# Substitutions in a nanobody against ClpS

The target is ClpS from Actinomycetota, an adapter protein of the ATP-dependent Clp protease. The modelled binding site spans a helix, a nearby strand and adjoining loops.

Target sequence: MPTTLEPTQVAEPAADERVAEDHPWIVLVWNDPVNLMSYVTFVLQKLFGYSLEKATELMLDVHQKGRAVVANGTREQAEMHVFRLHEHGLWATMEKDGQDG

Starting nanobody (VHH): QVQLQESGGGLVQAGGSLRLSCAASGRTSSNYVFGWYRQAPGKEREFVATINSYGNTLYADSVKGRFTISRDNAKNTVYLQMNSLKPEDTAVYYCAARSIVRPGGSPTSPRGYSYWGQGTQVTVSS

Predicted structure:
Amino acid sequence: MPTTLEPTQVAEPAADERVAEDHPWIVLVWNDPVNLMSYVTFVLQKLFGYSLEKATELMLDVHQKGRAVVANGTREQAEMHVFRLHEHGLWATMEKDGQDG
Amino acid sequence: QVQLQESGGGLVQAGGSLRLSCAASGRTSSNYVFGWYRQAPGKEREFVATINSYGNTLYADSVKGRFTISRDNAKNTVYLQMNSLKPEDTAVYYCAARSIVRPGGSPTSPRGYSYWGQGTQVTVSS
């Protein structure tokens, strides 16, 4: 397969972070072609209470690596986080930490 | 398990309109994300539109302004309204669904969708 000039194909695995046993679910936000970087930063601050610096770091991971882990919790907590992210027009999934994907 | 059944395909003249339906059954929920993909002969399956669990949408540039995805959670049905159809829209159209739980993936990638319908043919004549 010929290599293209698309620069951000290589992303670090989103599931590298480990969570405590009683909070085994992680929530991921995925890059999308519509939402502005500043809007993503704003939503992460609004929903999760991150500092501007941390929310910017996560937004850059979304933009440059294709995805970022933005929260962890129980299954119900993760489901709530995904719904709130979808409500704000972002694209999110959840998965159990340590699962092969 | 989720089962998806498309309907509403057919033959239509260029400039015309068509509405596809996708009935979802089985273990579905309002948390599912749905999408429409299409595949012309000899080509890879192509993203058309997706709608998240809240109802926010994303479209391929080639269909933006002409196609509208919508969902009716009470009927577990997803729609694709296709207006101003062009011969280039000729393809088999597939409905797809993903839960918010595994497999993960970008909203435009077909790899993120776990459930697929059988497809419905749309043919746009000149």

Numbering is sequential along each chain and follows no antibody scheme. Initially, the binder's CDR2 loop lies against target H86 and W91, while CDR3 reaches the strand at target M94. All structures and outcomes are computed, with no laboratory measurement behind them. Each candidate is built on the best design so far.

## N to F at position 52

Binder N52 hydrogen-bonds to the backbone of target H86 and rests against H86 and W91. In the modelled complex, the F variant binds far less favorably than the starting design. It has no reliable placement, possibly because the ring is too bulky and cannot replace the amide's hydrogen bond.

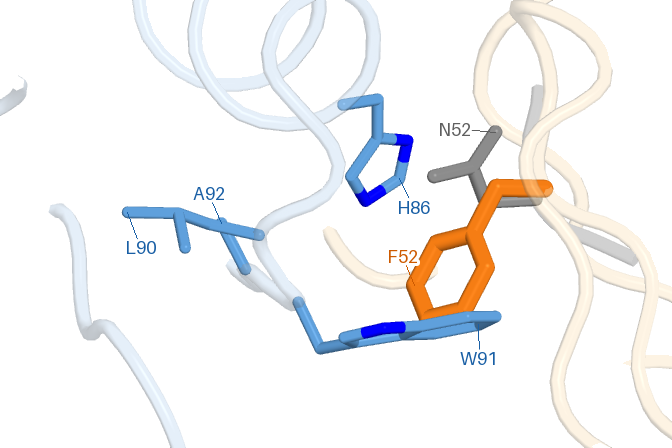
N to F at position 52, overlaid on the earlier pose, with the old side chain gray, the new one orange and target H86, L90, W91 and A92 blue. Each close-up shows one of several predicted models, with close polar atoms joined by dashes; only those that persist from model to model count as bonds in the text.

## N to R at position 56

Binder N56 hydrogen-bonds to the backbone of target H86 and E87 and contacts G89. When R is modelled here, the complex is strongly destabilized and its geometry becomes uncertain. A short amide probably fits the end of this helix better than a long, charged chain.

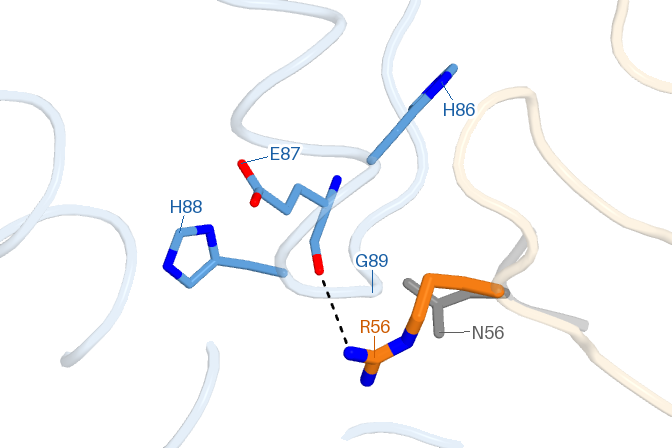
N to R at position 56, beside target H86, E87, H88 and G89.

## I to M at position 100 and S to V at position 106

Binder I100 contacts target E79, V82 and M94, pairing backbones with M94, while binder S106 grazes target W30 and N31. Predicted binding is greatly weakened, and no dependable arrangement emerges. Flexible methionine may pack less well than isoleucine, but either substitution could be responsible.

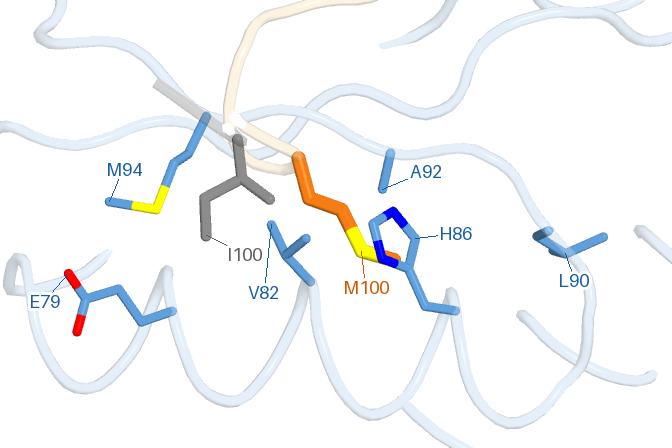
I to M at position 100, overlaid on the earlier pose near target E79, V82 and M94.

## L to I at position 58

Binder L58 sits on a hydrophobic patch formed by target P33, V34 and W91. The I variant is predicted to bind better and becomes the best design so far. I58 keeps the same partners, and binder V33 gains contact with target W91. Branching closer to the backbone may let the binder settle more snugly around that tryptophan.

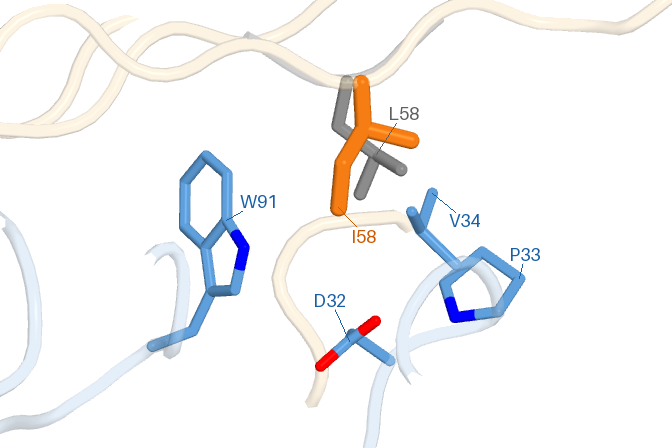
L to I at position 58, with target D32, P33, V34 and W91.

## I to W at position 58 and V to K at position 101

Binder I58 covers target P33, V34 and W91, and binder V101 touches target W25. Against the best design so far, this candidate's computed binding is much weaker, with no clear pose. Tryptophan may crowd its patch, or lysine may bring charge to a nonpolar contact; the two effects are not separated.

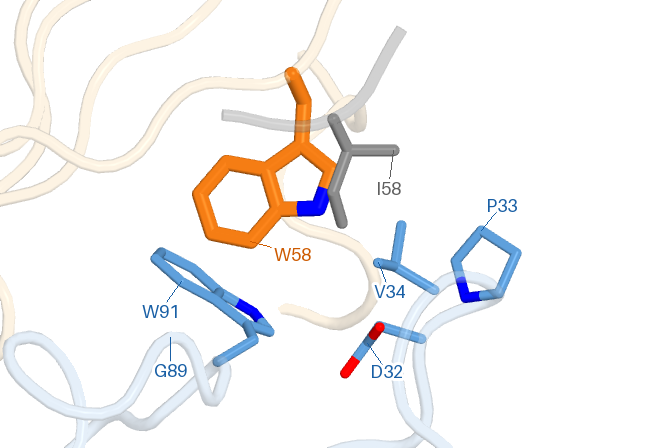
I to W at position 58, near target P33, V34 and W91.

## N to I at position 31

Binder N31, in CDR1, only brushes target F83. Introducing I sharply lowers predicted affinity and leaves the binder's placement unresolved. So light a contact does not explain so large a loss.

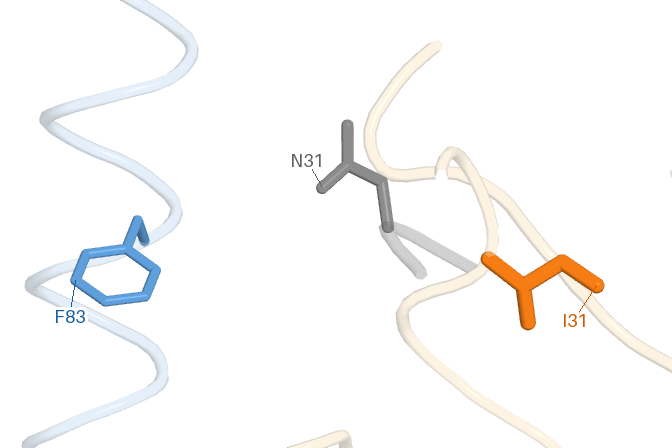
N to I at position 31, beside target F83.

## P to Y at position 103 and P to T at position 107

Binder P103 has no persistent target contact, whereas binder P107 lies against target D32 and W91. In the computed complex, the variant binds far less favorably and lacks a well-defined position. Removing both prolines may loosen CDR3 and sacrifice packing on W91, although neither substitution can be singled out.

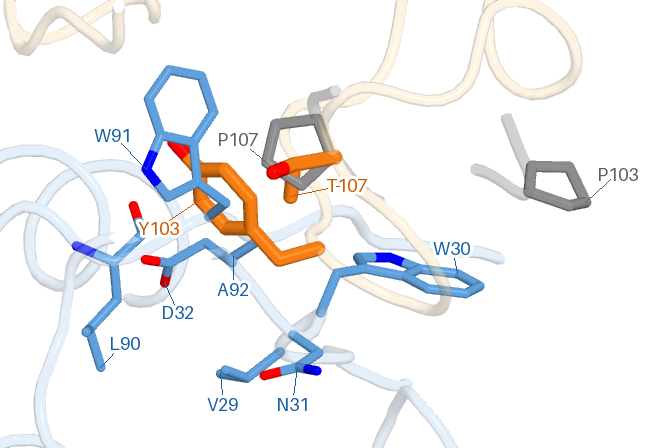
P to Y at position 103 and P to T at position 107, overlaid on the earlier pose near target W30, D32 and W91.

## N to F at position 52, with I58 present

Binder N52 still bonds to the backbone of target H86 and touches H86 and W91. Modelling F here greatly destabilizes the complex, again without a trustworthy pose. The repeated loss suggests that this position needs a small polar side chain whether residue 58 is L or I.

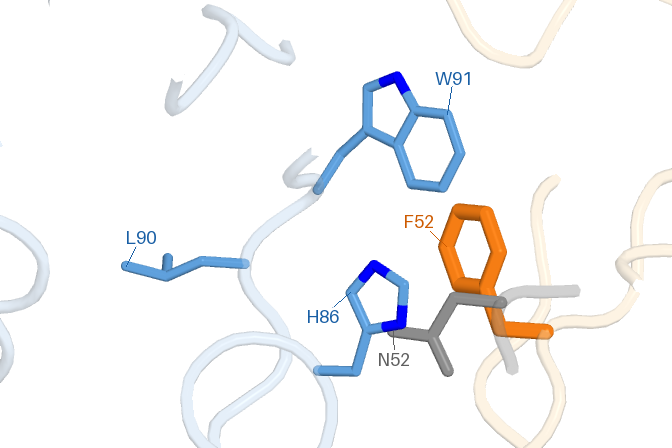
N to F at position 52, with target H86, L90 and W91.

## R to Y at position 102

Binder R102 makes only marginal contact with target M94. The prediction for Y is weakened binding, so R stays. Y102 pairs its backbone with target M94 and leans on E95, but these added contacts do not account for the decline. Losing a positive charge near an acidic target may contribute.

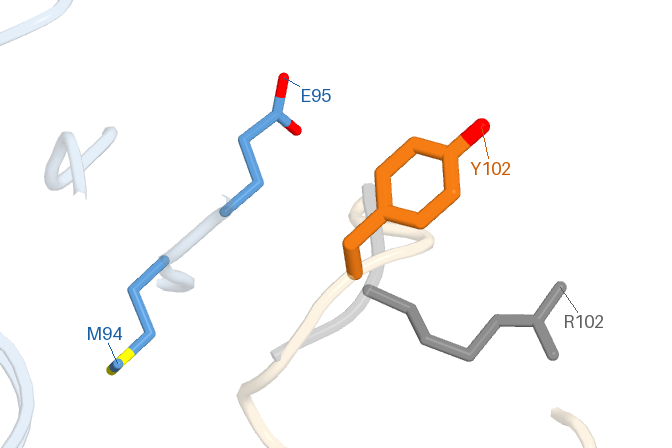
R to Y at position 102, beside target M94 and E95.

## P to G at position 103

Binder P103 makes no lasting contact with the target. The G variant is expected to bind better and is carried forward alongside I58. G103 only skims target T93, so the benefit may come from backbone freedom that helps CDR3 lie along the strand.

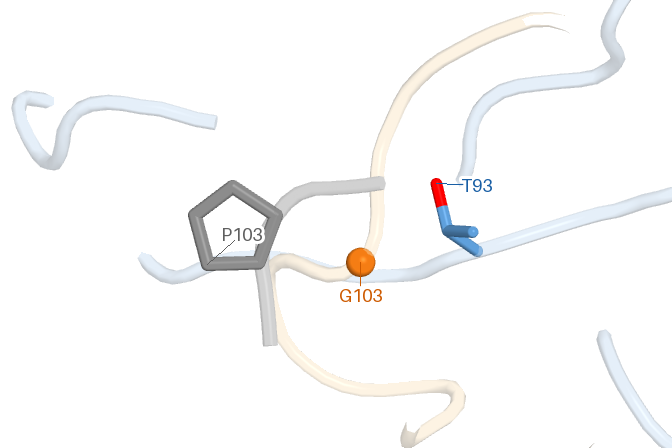
P to G at position 103 near target T93, with the earlier binder overlaid on the variant's pose.

## S to F at position 29 and R to K at position 102

Binder S29 has no stable target partner. Binder R102 now pairs backbones with target M94, and both hydrogen-bonds to and packs against target Q99. Compared with the best design so far, the variant binds more tightly in the prediction, and both substitutions are kept.

F29 also lacks a stable partner. K102 retains the backbone pairing but loses target Q99, and binder I100 stops packing against M94. These contacts do not explain the gain, and neither substitution can take the credit alone.

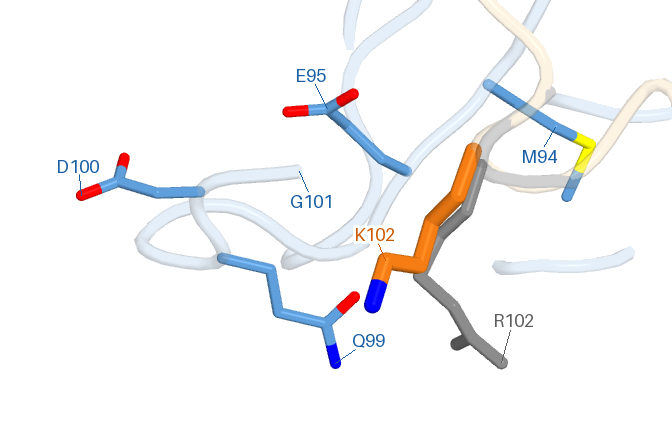
R to K at position 102, with target M94, E95 and Q99.

## Y to K at position 54

Binder Y54 lies across F83, H86 and E87 on the target helix. Introducing K raises predicted affinity, and this candidate becomes the best design so far. K54 touches the same residues, while binder S53 and I100 gain contact with F83. Lysine's charge may complement E87, and its slimmer chain may let neighboring residues approach the helix.

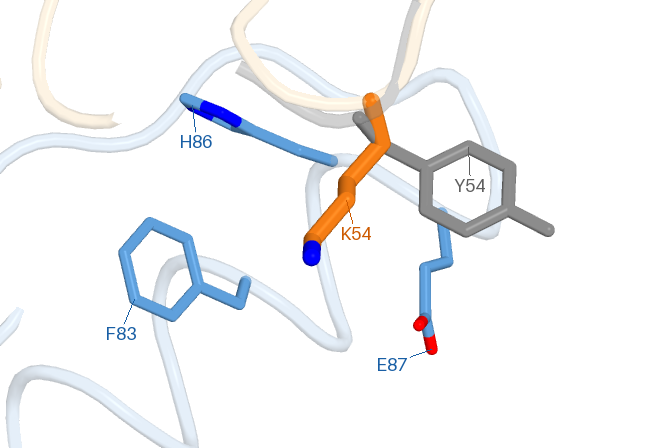
Y to K at position 54, against target F83, H86 and E87.

## T to I at position 57 and S to R at position 99

Binder T57 lightly touches target W91, and binder S99 grazes target T93. In the modelled complex, the variant binds much less favorably, and its orientation is uncertain. Arginine may be too large for this part of CDR3, though position 57 could also contribute.

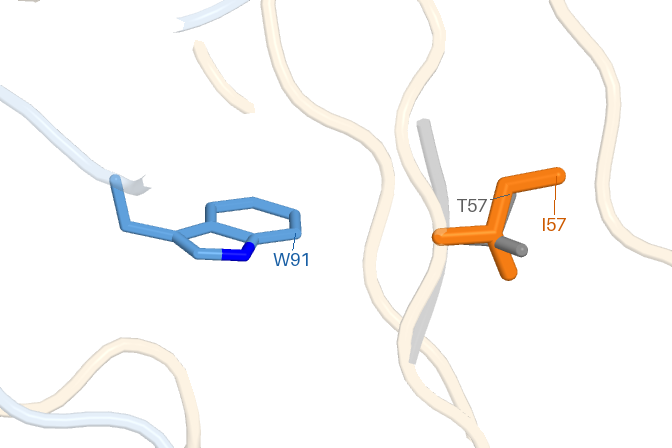
T to I at position 57, overlaid on the earlier pose beside target W91.

## T to K at position 50

Binder T50 rests against target W91. When K is modelled here, the complex is severely destabilized and no reliable pose remains. A long, charged side chain probably cannot fit among the binder residues gathered around this ring.

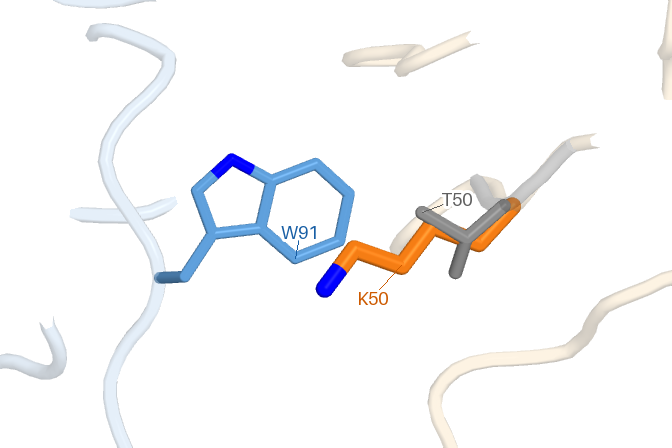
T to K at position 50, overlaid on the earlier pose beside target W91.

## I to V at position 100

Binder I100 now packs against target V82 and F83 and pairs backbones with M94. Computed binding is greatly weakened by V. V100 preserves the backbone bond and the V82 contact but no longer reaches F83. Isoleucine's extra carbon therefore appears important for linking the target's strand and helix.

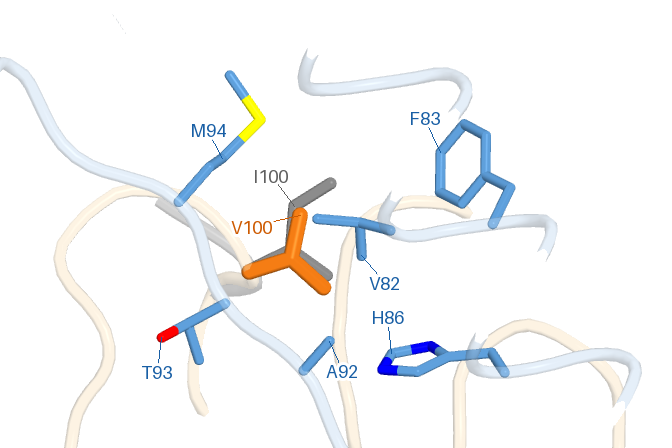
I to V at position 100, with target V82, F83 and M94.

## S to Q at position 99

Binder S99 has only a glancing contact with target T93. The Q variant is predicted to bind far worse and cannot be placed with confidence. Together with the arginine candidate, this suggests that CDR3 needs a small residue here to hold its shape.

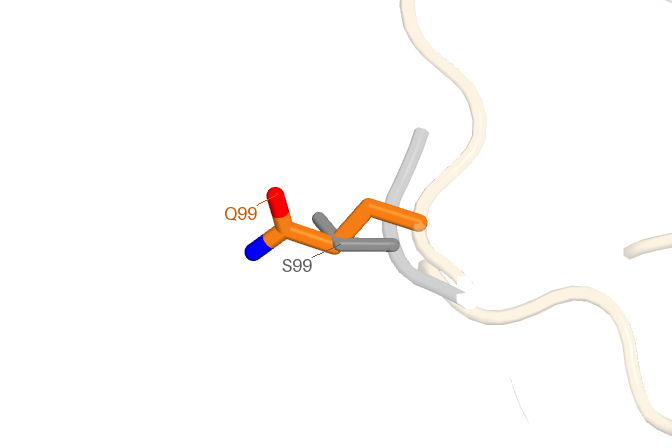
S to Q at binder position 99, overlaid on the earlier pose, with no target residue near enough to draw.

## T to Q at position 57 and P to A at position 107

Binder T57 brushes target W91, and binder P107 contacts target D32 and W91. Relative to the best design so far, predicted binding is much weaker. The binder adopts a different pose, in which neither new residue holds a steady contact. Lost proline packing is a plausible cause, but neither position is ever changed alone.

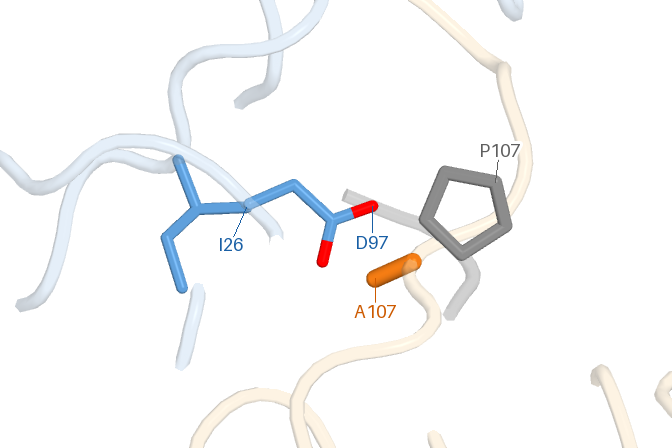
P to A at position 107 near target I26 and D97, with the earlier binder overlaid on the variant's pose.

## N to K at position 56 and I to A at position 100

Binder N56 bonds to the backbone of target H86 and E87 and touches G89. Binder I100 contacts target V82 and F83 and pairs with M94. Introducing both substitutions steeply lowers predicted affinity and leaves no dependable pose. Each probably removes useful contacts, consistent with the single substitutions at these positions.

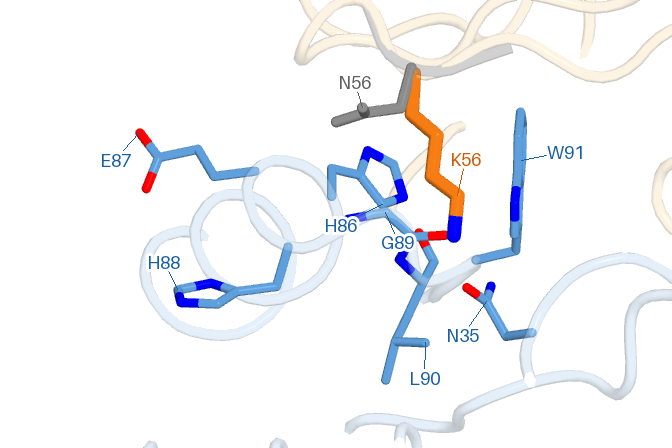
N to K at position 56, overlaid on the earlier pose near target H86, E87 and G89.

## The resulting design

The best design overall is the candidate that introduces K54. It carries S to F at position 29, Y to K at position 54, L to I at position 58, R to K at position 102 and P to G at position 103. It is predicted to bind far better than the start, and its interface is modelled with confidence.

Final sequence: QVQLQESGGGLVQAGGSLRLSCAASGRTFSNYVFGWYRQAPGKEREFVATINSKGNTIYADSVKGRFTISRDNAKNTVYLQMNSLKPEDTAVYYCAARSIVKGGGSPTSPRGYSYWGQGTQVTVSS

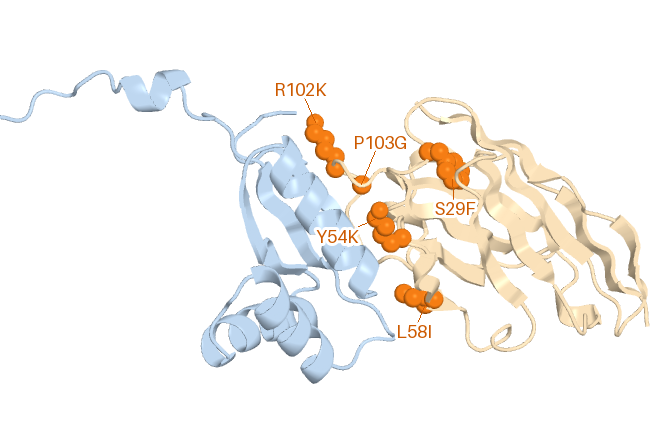
The whole final complex, with the target pale blue, the binder pale orange and side chains that differ from the start as orange spheres.

## What ClpS wants from a binder

At the end of the target helix, the predictions favor short polar side chains. Binder N52 and N56 bond to the target backbone around H86, and S53 also bonds to H86. Beside them, K is preferred to Y at binder position 54, near target E87.

Around target W91, the predictions favor compact, uncharged residues: binder V33, T50, I58 and P107. In CDR3, they favor isoleucine at position 100, which reaches target V82 and F83. Binder V101 adds nonpolar contact with target W25 and M94, while the backbones of I100 and K102 pair with M94. Small residues at binder positions 99 and 103 appear to support this arrangement.

The predictions argue against F at position 52, long charged chains at 50 or 56, a shorter side chain at 100 and Y at 102. Light contact does not make a position free to change, since I at binder position 31 and Q at 99 each bring a large loss in predicted binding.